# Mutating a nanobody against a luciferase domain-containing protein

The starting design is a 120-residue nanobody, modelled with all three of its binding loops (CDR1, CDR2 and CDR3) against a luciferase domain-containing protein from Actinomycetes. The structures are computed rather than measured, and every effect on binding is a judgment drawn from how a prediction model rates the interface.

Target sequence, possibly one domain of the full protein: MSKSLRDALAGLDGVVEARSAFKDETAYWVNGKEIAHFEGERAIDIRLTRAGIRDRRQELRADPRVRLRPTASDWLTVEFAAADEEFVVALVEAAAAVHRAPTGTIAEPPPTGSDLARRRRFH

Starting nanobody sequence: QVQLVETGGGLVQAGGSLRLSCAASGNIFIIFHMGWFRQAPGKQRELVAAINRLGKINYADSVKGRFTISRDNTKGSVYLQMNSLKPEDTAVYYCAADKSLLPTTNYDYWGRGTQVTVSS

Predicted complex (target, then binder):
């Protein structure tokens, strides 16, 4: 996994690097919502939202690096090499923009592992 | 459903400075690229400067070192500081915005423009 890519993603405004709620992988969170998580070393799932994907549908369908779900989803997958890291950062920024807290409000932090463990014990 | 409004144009003597501002309204969160274009009488509209949401900047060669673009993503505003102005900078300046994540010169949204006139 590229250290420069992780640094770039963690450096986006309002983005917090933390563990994924779904996988044993690095994830990125905005305002208490998980917006991206790695799928191994060469793929990343990004929560661009259904509306965000629709707004960019033609561009995303045309890009061979992008894998869209067969049914409507908030998520897409990007398969990337080192040369594609700027594109990954652009997509995660687009996702972050949709999820950021309104100006003048306090963003929600990611849940900690203890919060997730406690919730699962009671579910 | 994005509207762009330019301000800050006017008349200035050669060697002077102006600062243009552009405010976006509407669905500003889908905007990825913002930029300034200009069109002088009898000439084609040309890119002056562009900036994306990540702060990556592109300038036309003719303005490099004299003009500075900047952006406020939370306000949806873009600015053009124009220094060392020359008569050949005289044009209508247009703010433009686009949703594409790839580099583009074909922008979706355009302001009405603001006149900049540089006298010798």
């Amino acid at each position: 996994m590229s250290k420069s890519l992780r640094d770039a993603l963690a450096g986006l405004d309002g983005v917090v690097e933390a563990r994924s709620a779904f996988k044993d992988e690095t994830a990125y969170w905005v305002n208490g919502k998980e917006i991206a998580h790695f799928e191994g070393e060469r793929a990343i799932d990004i929560r661009l939202t259904r509306a965000g994907i629709r707004d960019r549908r033609q561009e995303l369908r045309a890009d061979p690096r992008v894998r869209l779900r067969p049914t409507a989803s908030d998520w897409l997958t990007v398969e990337f090499a080192a040369a594609d890291e700027e594109f990954v950062v652009a997509l995660v920024e687009a996702a972050a923009a949709v999820h950021r807290a309104p100006t003048g409000t306090i963003a929600e932090p990611p849940p900690t592992g203890s919060d997730l463990a406690r919730r699962r014990r009671f579910h | 459903q994005v509207q762009l409004v330019e301000t800050g144009g006017g008349l200035v003597q050669a060697g002077g400075s102006l600062r243009l501002s552009c405010a976006a309204s509407g669905n500003i969160f889908i905007i990825f690229h913002m930029g300034w274009f200009r069109q002088a009488p009898g000439k084609q509209r040309e890119l002056v400067a562009a900036i994306n949401r990540l702060g990556k900047i592109n300038y036309a060669d003719s303005v490099k070192g004299r003009f500075t673009i900047s952006r406020d993503n939370t306000k949806g505003s873009v600015y053009l500081q124009m220094n060392s102005l020359k008569p050949e900078d005289t044009a209508v300046y247009y703010c433009a915005a686009d949703k594409s994540l790839l580099p583009t010169t074909n922008y979706d949204y355009w302001g009405r423009g603001t006149q900049v006139t540089v006298s010798s």

Positions run sequentially along each chain and follow no antibody numbering scheme. The nanobody sits across two helical stretches of the target. One presents the charged residues D55, R56 and E59. The other, from E86 to V98, mixes nonpolar side chains with glutamates.

In CDR1, the binder's I30 makes a backbone hydrogen bond to target R56, and F32 rests on target A90. In CDR2, L54 covers target V89, A90 and E93, while R53 and K56 form salt bridges with target E93 and E86, respectively. In CDR3, K99, S100 and L101 line the charged stretch, and L101 also reaches target L91.

Each candidate is made from the template, the best design so far, and is compared with it.

## Candidate 1: K to N at position 99

Changing K to N at position 99 is predicted to diminish binding sharply. In the template, this CDR3 lysine lies against target D55 and makes a backbone hydrogen bond to target R56. With asparagine, the model cannot place the nanobody reliably. A long, positive side chain plausibly suits the acidic D55 better than a short, neutral amide does. The starting design remains the template.

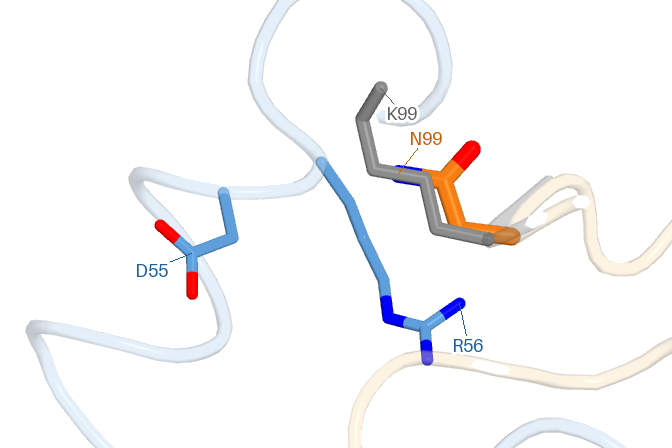
K to N at position 99 beside target D55 and R56, with the old side chain in gray, the new one in orange and target residues in blue. The close-ups each come from a single predicted structure, whose polar contacts are dashed; the text follows the consensus of the predictions, so the two can differ.

## Candidate 2: L to M at position 101

With L to M at position 101, the candidate underperforms in silico by a wide margin. The CDR3 leucine contacts target R56 and L91 and makes a backbone hydrogen bond to target E59. Methionine keeps all of these and adds target A90, so the contacts do not explain the result. One possibility is that this site prefers a branched side chain to a more flexible, linear one. Leucine stays.

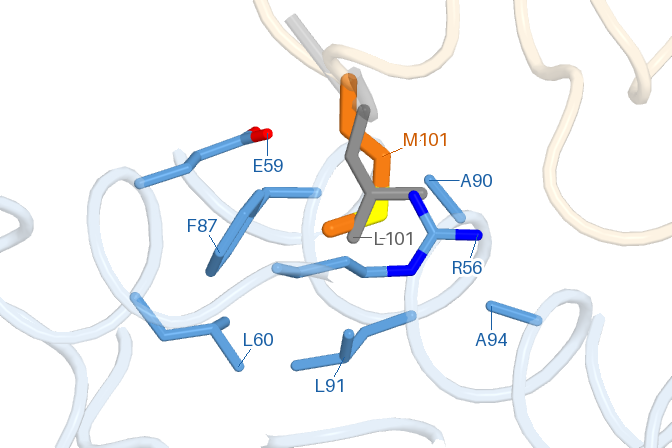
L to M at position 101, with target R56, E59, A90 and L91.

## Candidate 3: F to L at position 32

A large drop in binding is predicted for F to L at position 32. The CDR1 phenylalanine lies on target A90, whereas the leucine variant has no dependable docked structure. Alanine offers only a methyl group, and a broad ring may be needed to fill the space above it. The mutation is discarded.

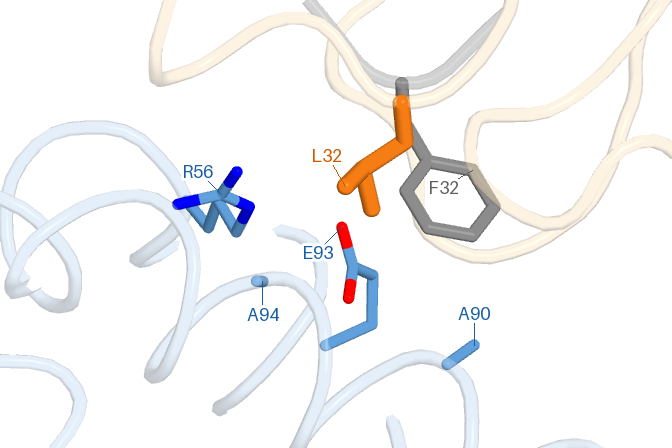
F to L at position 32, near target R56, A90, E93 and A94.

## Candidate 4: K to Y at position 99

The mutation K to Y at position 99 underperforms badly in silico. The lysine's contacts with target D55 and R56 give way to an uncertain binding mode. Tyrosine is large and asparagine is small, yet both fare poorly, which suggests that the positive charge or flexible reach of lysine is what counts. K99 is retained.

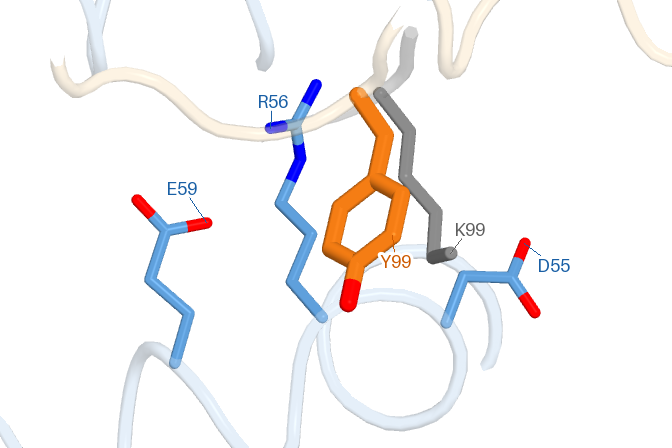
K to Y at position 99, with target D55, R56 and E59.

## Candidate 5: I to L at position 30, L to I at position 54, L to G at position 101

Together, I to L at position 30, L to I at position 54 and L to G at position 101 are predicted to diminish binding greatly. The original residues hydrogen-bond to target R56, cover target V89, A90 and E93, and contact target R56 and L91, respectively. No reliable complex emerges for the variant. The first two mutations move a branch point, while glycine removes a side chain and loosens the backbone. Their effects cannot be separated, and none is kept.

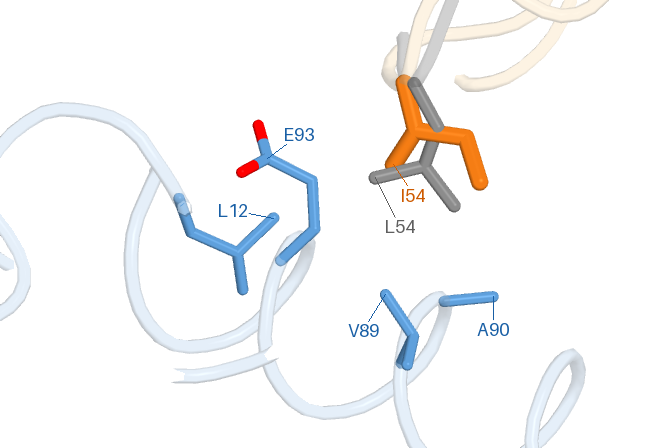
L to I at position 54, laid onto the template's pose near target L12, V89, A90 and E93.

## Candidate 6: F to I at position 29, I to K at position 30, L to H at position 54

Combining F to I at position 29, I to K at position 30 and L to H at position 54 gives a candidate that strongly underperforms in silico. In the template, F29 only grazes target A97, I30 bonds to target R56, and L54 lies over target V89, A90 and E93. The variant's placement is unresolved. Lysine could be repelled by R56, and histidine may be too polar for V89 and A90, but neither idea is tested alone. The template is unchanged.

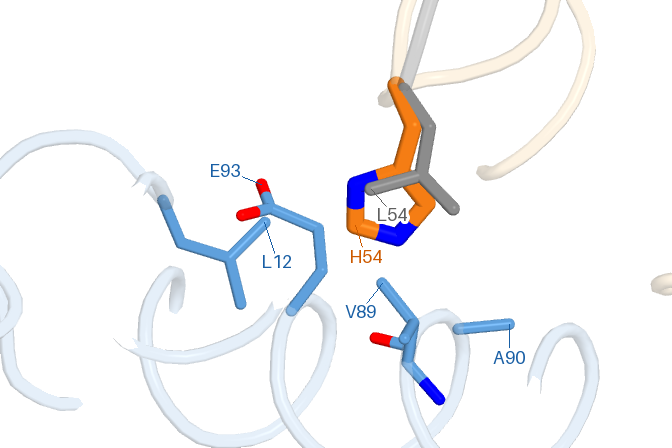
L to H at position 54, overlaid on the template's pose with target L12, V89, A90 and E93.

## Candidate 7: F to T at position 32

Replacing F with T at position 32 is predicted to diminish binding severely. The ring that covers target A90 is gone, and the model finds no convincing way to dock the nanobody. Polar threonine and nonpolar leucine are both smaller than phenylalanine, so size or flatness seems to matter here beyond hydrophobicity. F32 stays.

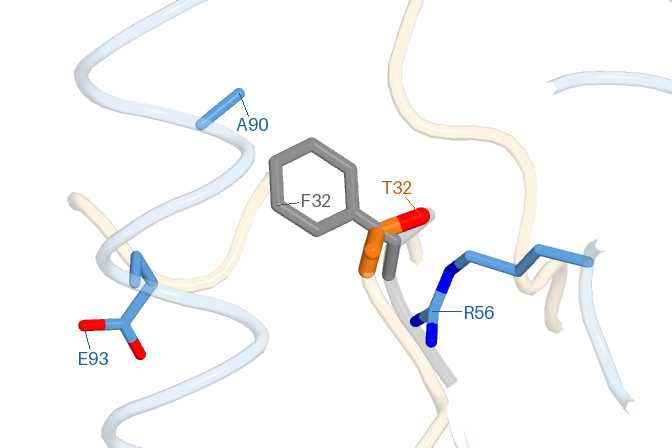
F to T at position 32, with target R56, A90 and E93.

## Candidate 8: R to F at position 53

The candidate with R to F at position 53 underperforms heavily in silico. The CDR2 arginine rests against target E93 and forms a salt bridge with it, although it also lies near the like charge of target R100. Phenylalanine can neither suffer that repulsion nor make the bridge, and it yields no trustworthy complex. The attraction to E93 probably outweighs the cost of R100. Arginine is kept.

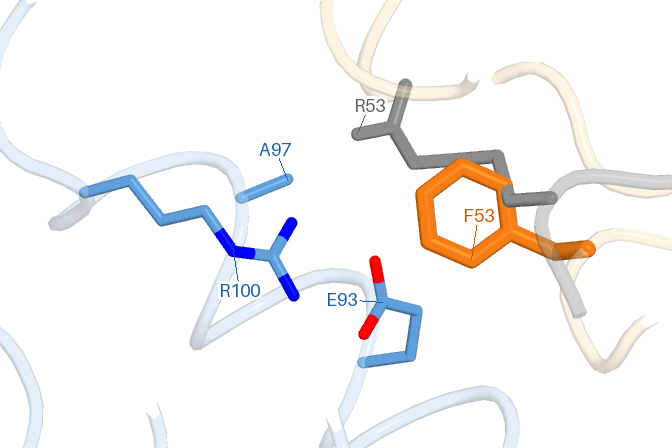
R to F at position 53, with target E93, A97 and R100.

## Candidate 9: N to M at position 27

For N to M at position 27, the prediction is a steep loss of binding. This CDR1 asparagine makes only glancing contact with target D55, yet the methionine variant cannot be positioned with confidence. So slight a contact does not account for the loss. Asparagine may help shape the loop, since its amide can hydrogen-bond to nearby backbone. The starting design is still the template.

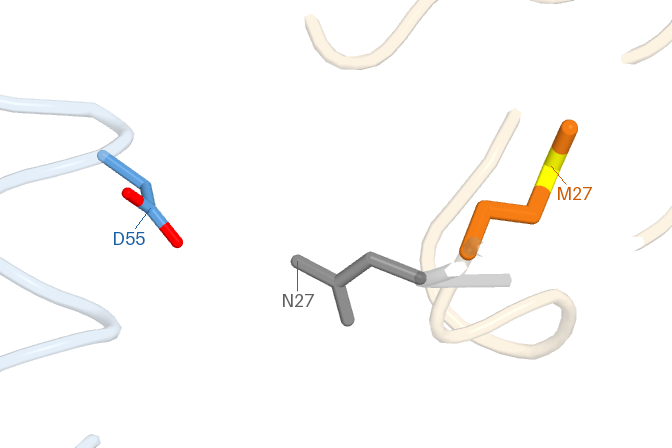
N to M at position 27, laid onto the template's pose beside target D55.

## Candidate 10: F to H at position 29

Changing F to H at position 29 is predicted to boost binding. Where the CDR1 phenylalanine only brushes target A97, histidine settles against it. The smaller ring may fit more closely at this edge of the interface. This candidate becomes the template.

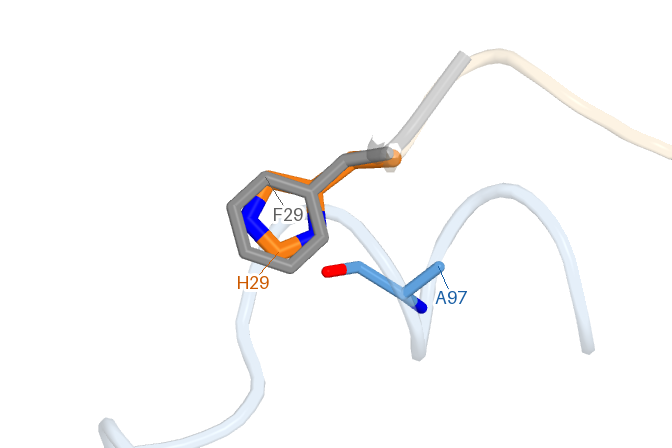
F to H at position 29, next to target A97.

## Candidate 11: L to I at position 101

The mutation L to I at position 101 performs about level with the template in silico. Leucine now contacts target R56, A90 and L91, with its backbone hydrogen bond to target E59. Isoleucine preserves these and adds target F87, but the binder's K99 loses a hydrogen bond to the backbone of target D55. The gain and loss may cancel. Unlike methionine, a second branched residue is tolerated, though it is not adopted.

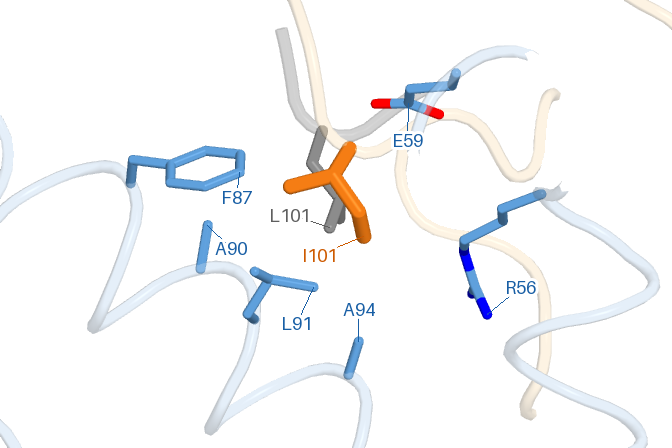
L to I at position 101, among target R56, E59, F87, A90 and L91.

## Candidate 12: H to P at position 29

With H to P at position 29, the candidate outperforms the template in silico. Proline keeps the contact with target A97, and the neighboring binder residue I30 now lies against target D55. Proline restricts the backbone and may hold CDR1 in a favorable shape. The progression from phenylalanine to histidine to proline also suggests that a compact residue suits this spot. P29 is carried forward.

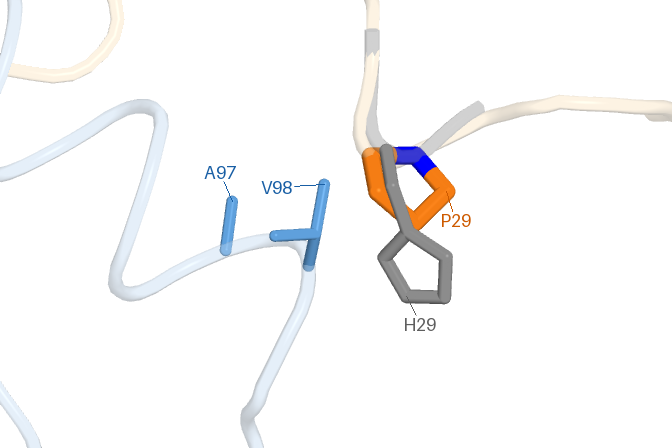
H to P at position 29, with target A97 and V98.

## Candidate 13: L to I at position 101

On the P29 template, L to I at position 101 leaves predicted binding essentially unchanged. Isoleucine trades leucine's contact with target A94 for one with target F87 and keeps the rest. Elsewhere, binder F32 gains contact with target A94, K99 with target D55, and L102 with target E59. Extra contacts evidently need not mean a better design, and the template keeps leucine.

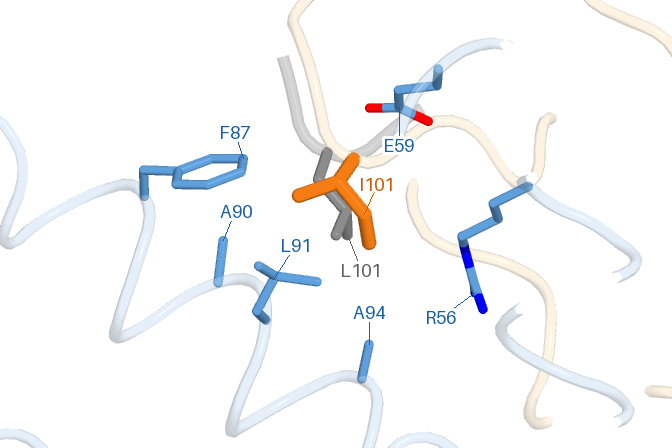
L to I at position 101, with target R56, F87, A90, L91 and A94.

## Candidate 14: S to K at position 100, L to I at position 101, L to I at position 102

Made together, S to K at position 100, L to I at position 101 and L to I at position 102 are predicted to boost binding. Serine's hydrogen bond to target E59 is replaced by lysine lying against that residue, a plausible charge match although no salt bridge is seen. I101 gives up target A94 and gains packing against target E59 and F87. Like the leucine before it, I102 touches target F87 and makes a backbone hydrogen bond to E59. Binder F32 also reaches target A94.

Because I101 alone makes little difference, the gain probably involves K100, I102 or the combination, but no single mutation can be credited. All three enter the template.

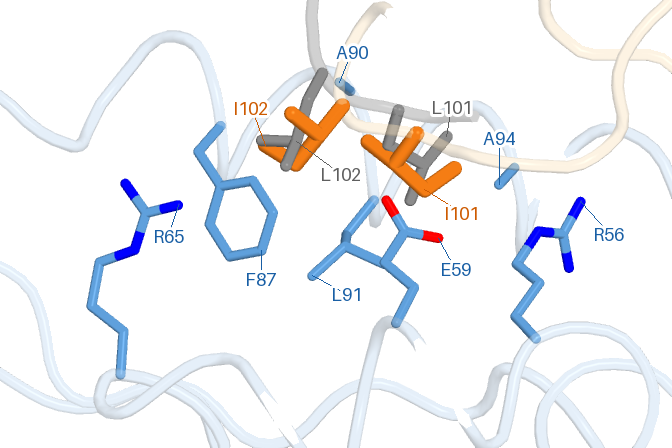
L to I at positions 101 and 102, with target R56, E59, R65, F87 and L91.

## Candidate 15: L to A at position 54

Shortening L to A at position 54 is predicted to diminish binding drastically. Leucine spans target V89, A90 and E93, whereas alanine scarcely reaches E93. Binder I101 also loses its contact with target A90. The leucine's nonpolar bulk appears to cover this patch and may help seat the rest of the interface. L54 stays.

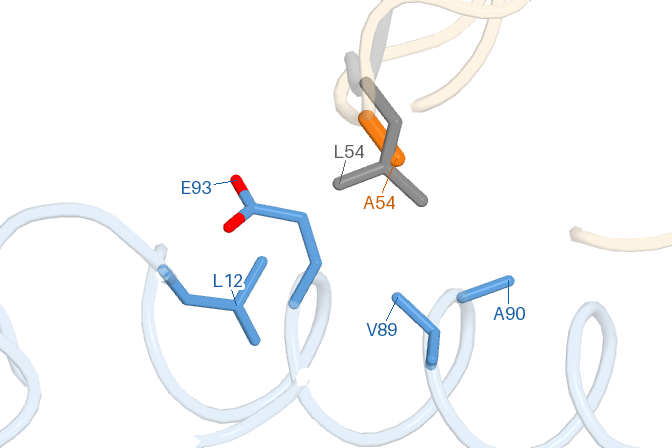
L to A at position 54, near target L12, V89, A90 and E93.

## Candidate 16: I to V at position 30, L to P at position 54, I to H at position 102

The candidate carrying I to V at position 30, L to P at position 54 and I to H at position 102 underperforms markedly in silico. In the template, I30 lies against and bonds to target R56, L54 covers its patch around target A90, and I102 engages target E59 and F87. The variant has no credible modelled placement. Losing L54 could be enough, given the alanine result, but the other mutations may contribute. None is kept.

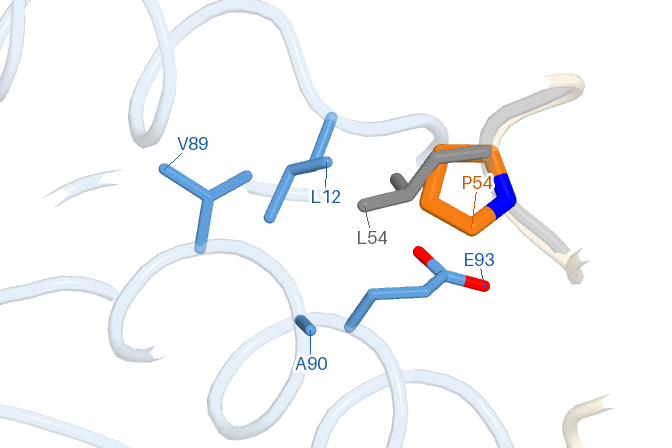
L to P at position 54, overlaid on the template's pose with target L12, V89, A90 and E93.

## The final design

Candidate 14 is the best overall. It far outperforms the starting design in silico, and its interface is predicted with confidence. It carries F to P at position 29, S to K at position 100, and L to I at positions 101 and 102. In this model, P29 contacts target A97 and V98, and the framework residue T74 touches target T103.

Final nanobody sequence: QVQLVETGGGLVQAGGSLRLSCAASGNIPIIFHMGWFRQAPGKQRELVAAINRLGKINYADSVKGRFTISRDNTKGSVYLQMNSLKPEDTAVYYCAADKKIIPTTNYDYWGRGTQVTVSS

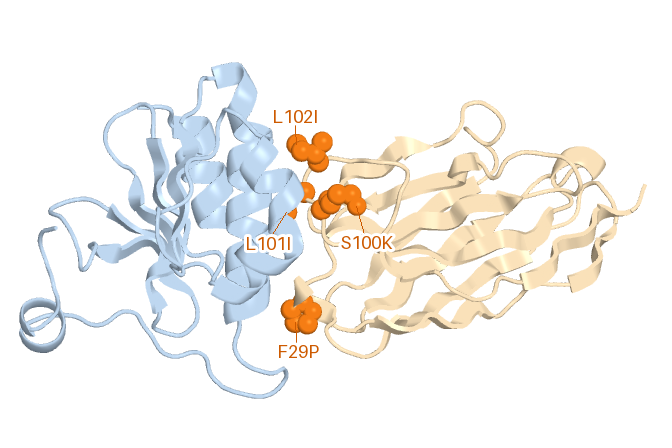
The final complex, with the target in pale blue, the nanobody in pale orange and the side chains that differ from the start as orange spheres.

## What this target wants from a binder

The predictions favor nonpolar cover around target A90: an aromatic ring at binder position 32, leucine at 54, and branched leucine or isoleucine at 101, reaching toward target L91. A compact residue at 29 suits target A97, with proline the best of those tried.

They also favor positive side chains facing the target's acidic residues, notably R53 at target E93 and K99 at target D55. Binder K56 pairs with target E86 but is never varied, and K100 and I102 are supported only as part of a combination. The backbone hydrogen bonds from binder positions 30 and 99 to target R56, and from 101 and 102 to target E59, are present in the best model and appear worth preserving.

The computed results argue against shrinking F32 or L54, removing the charge at 53 or 99, and placing methionine at 101 or at the seemingly peripheral position 27.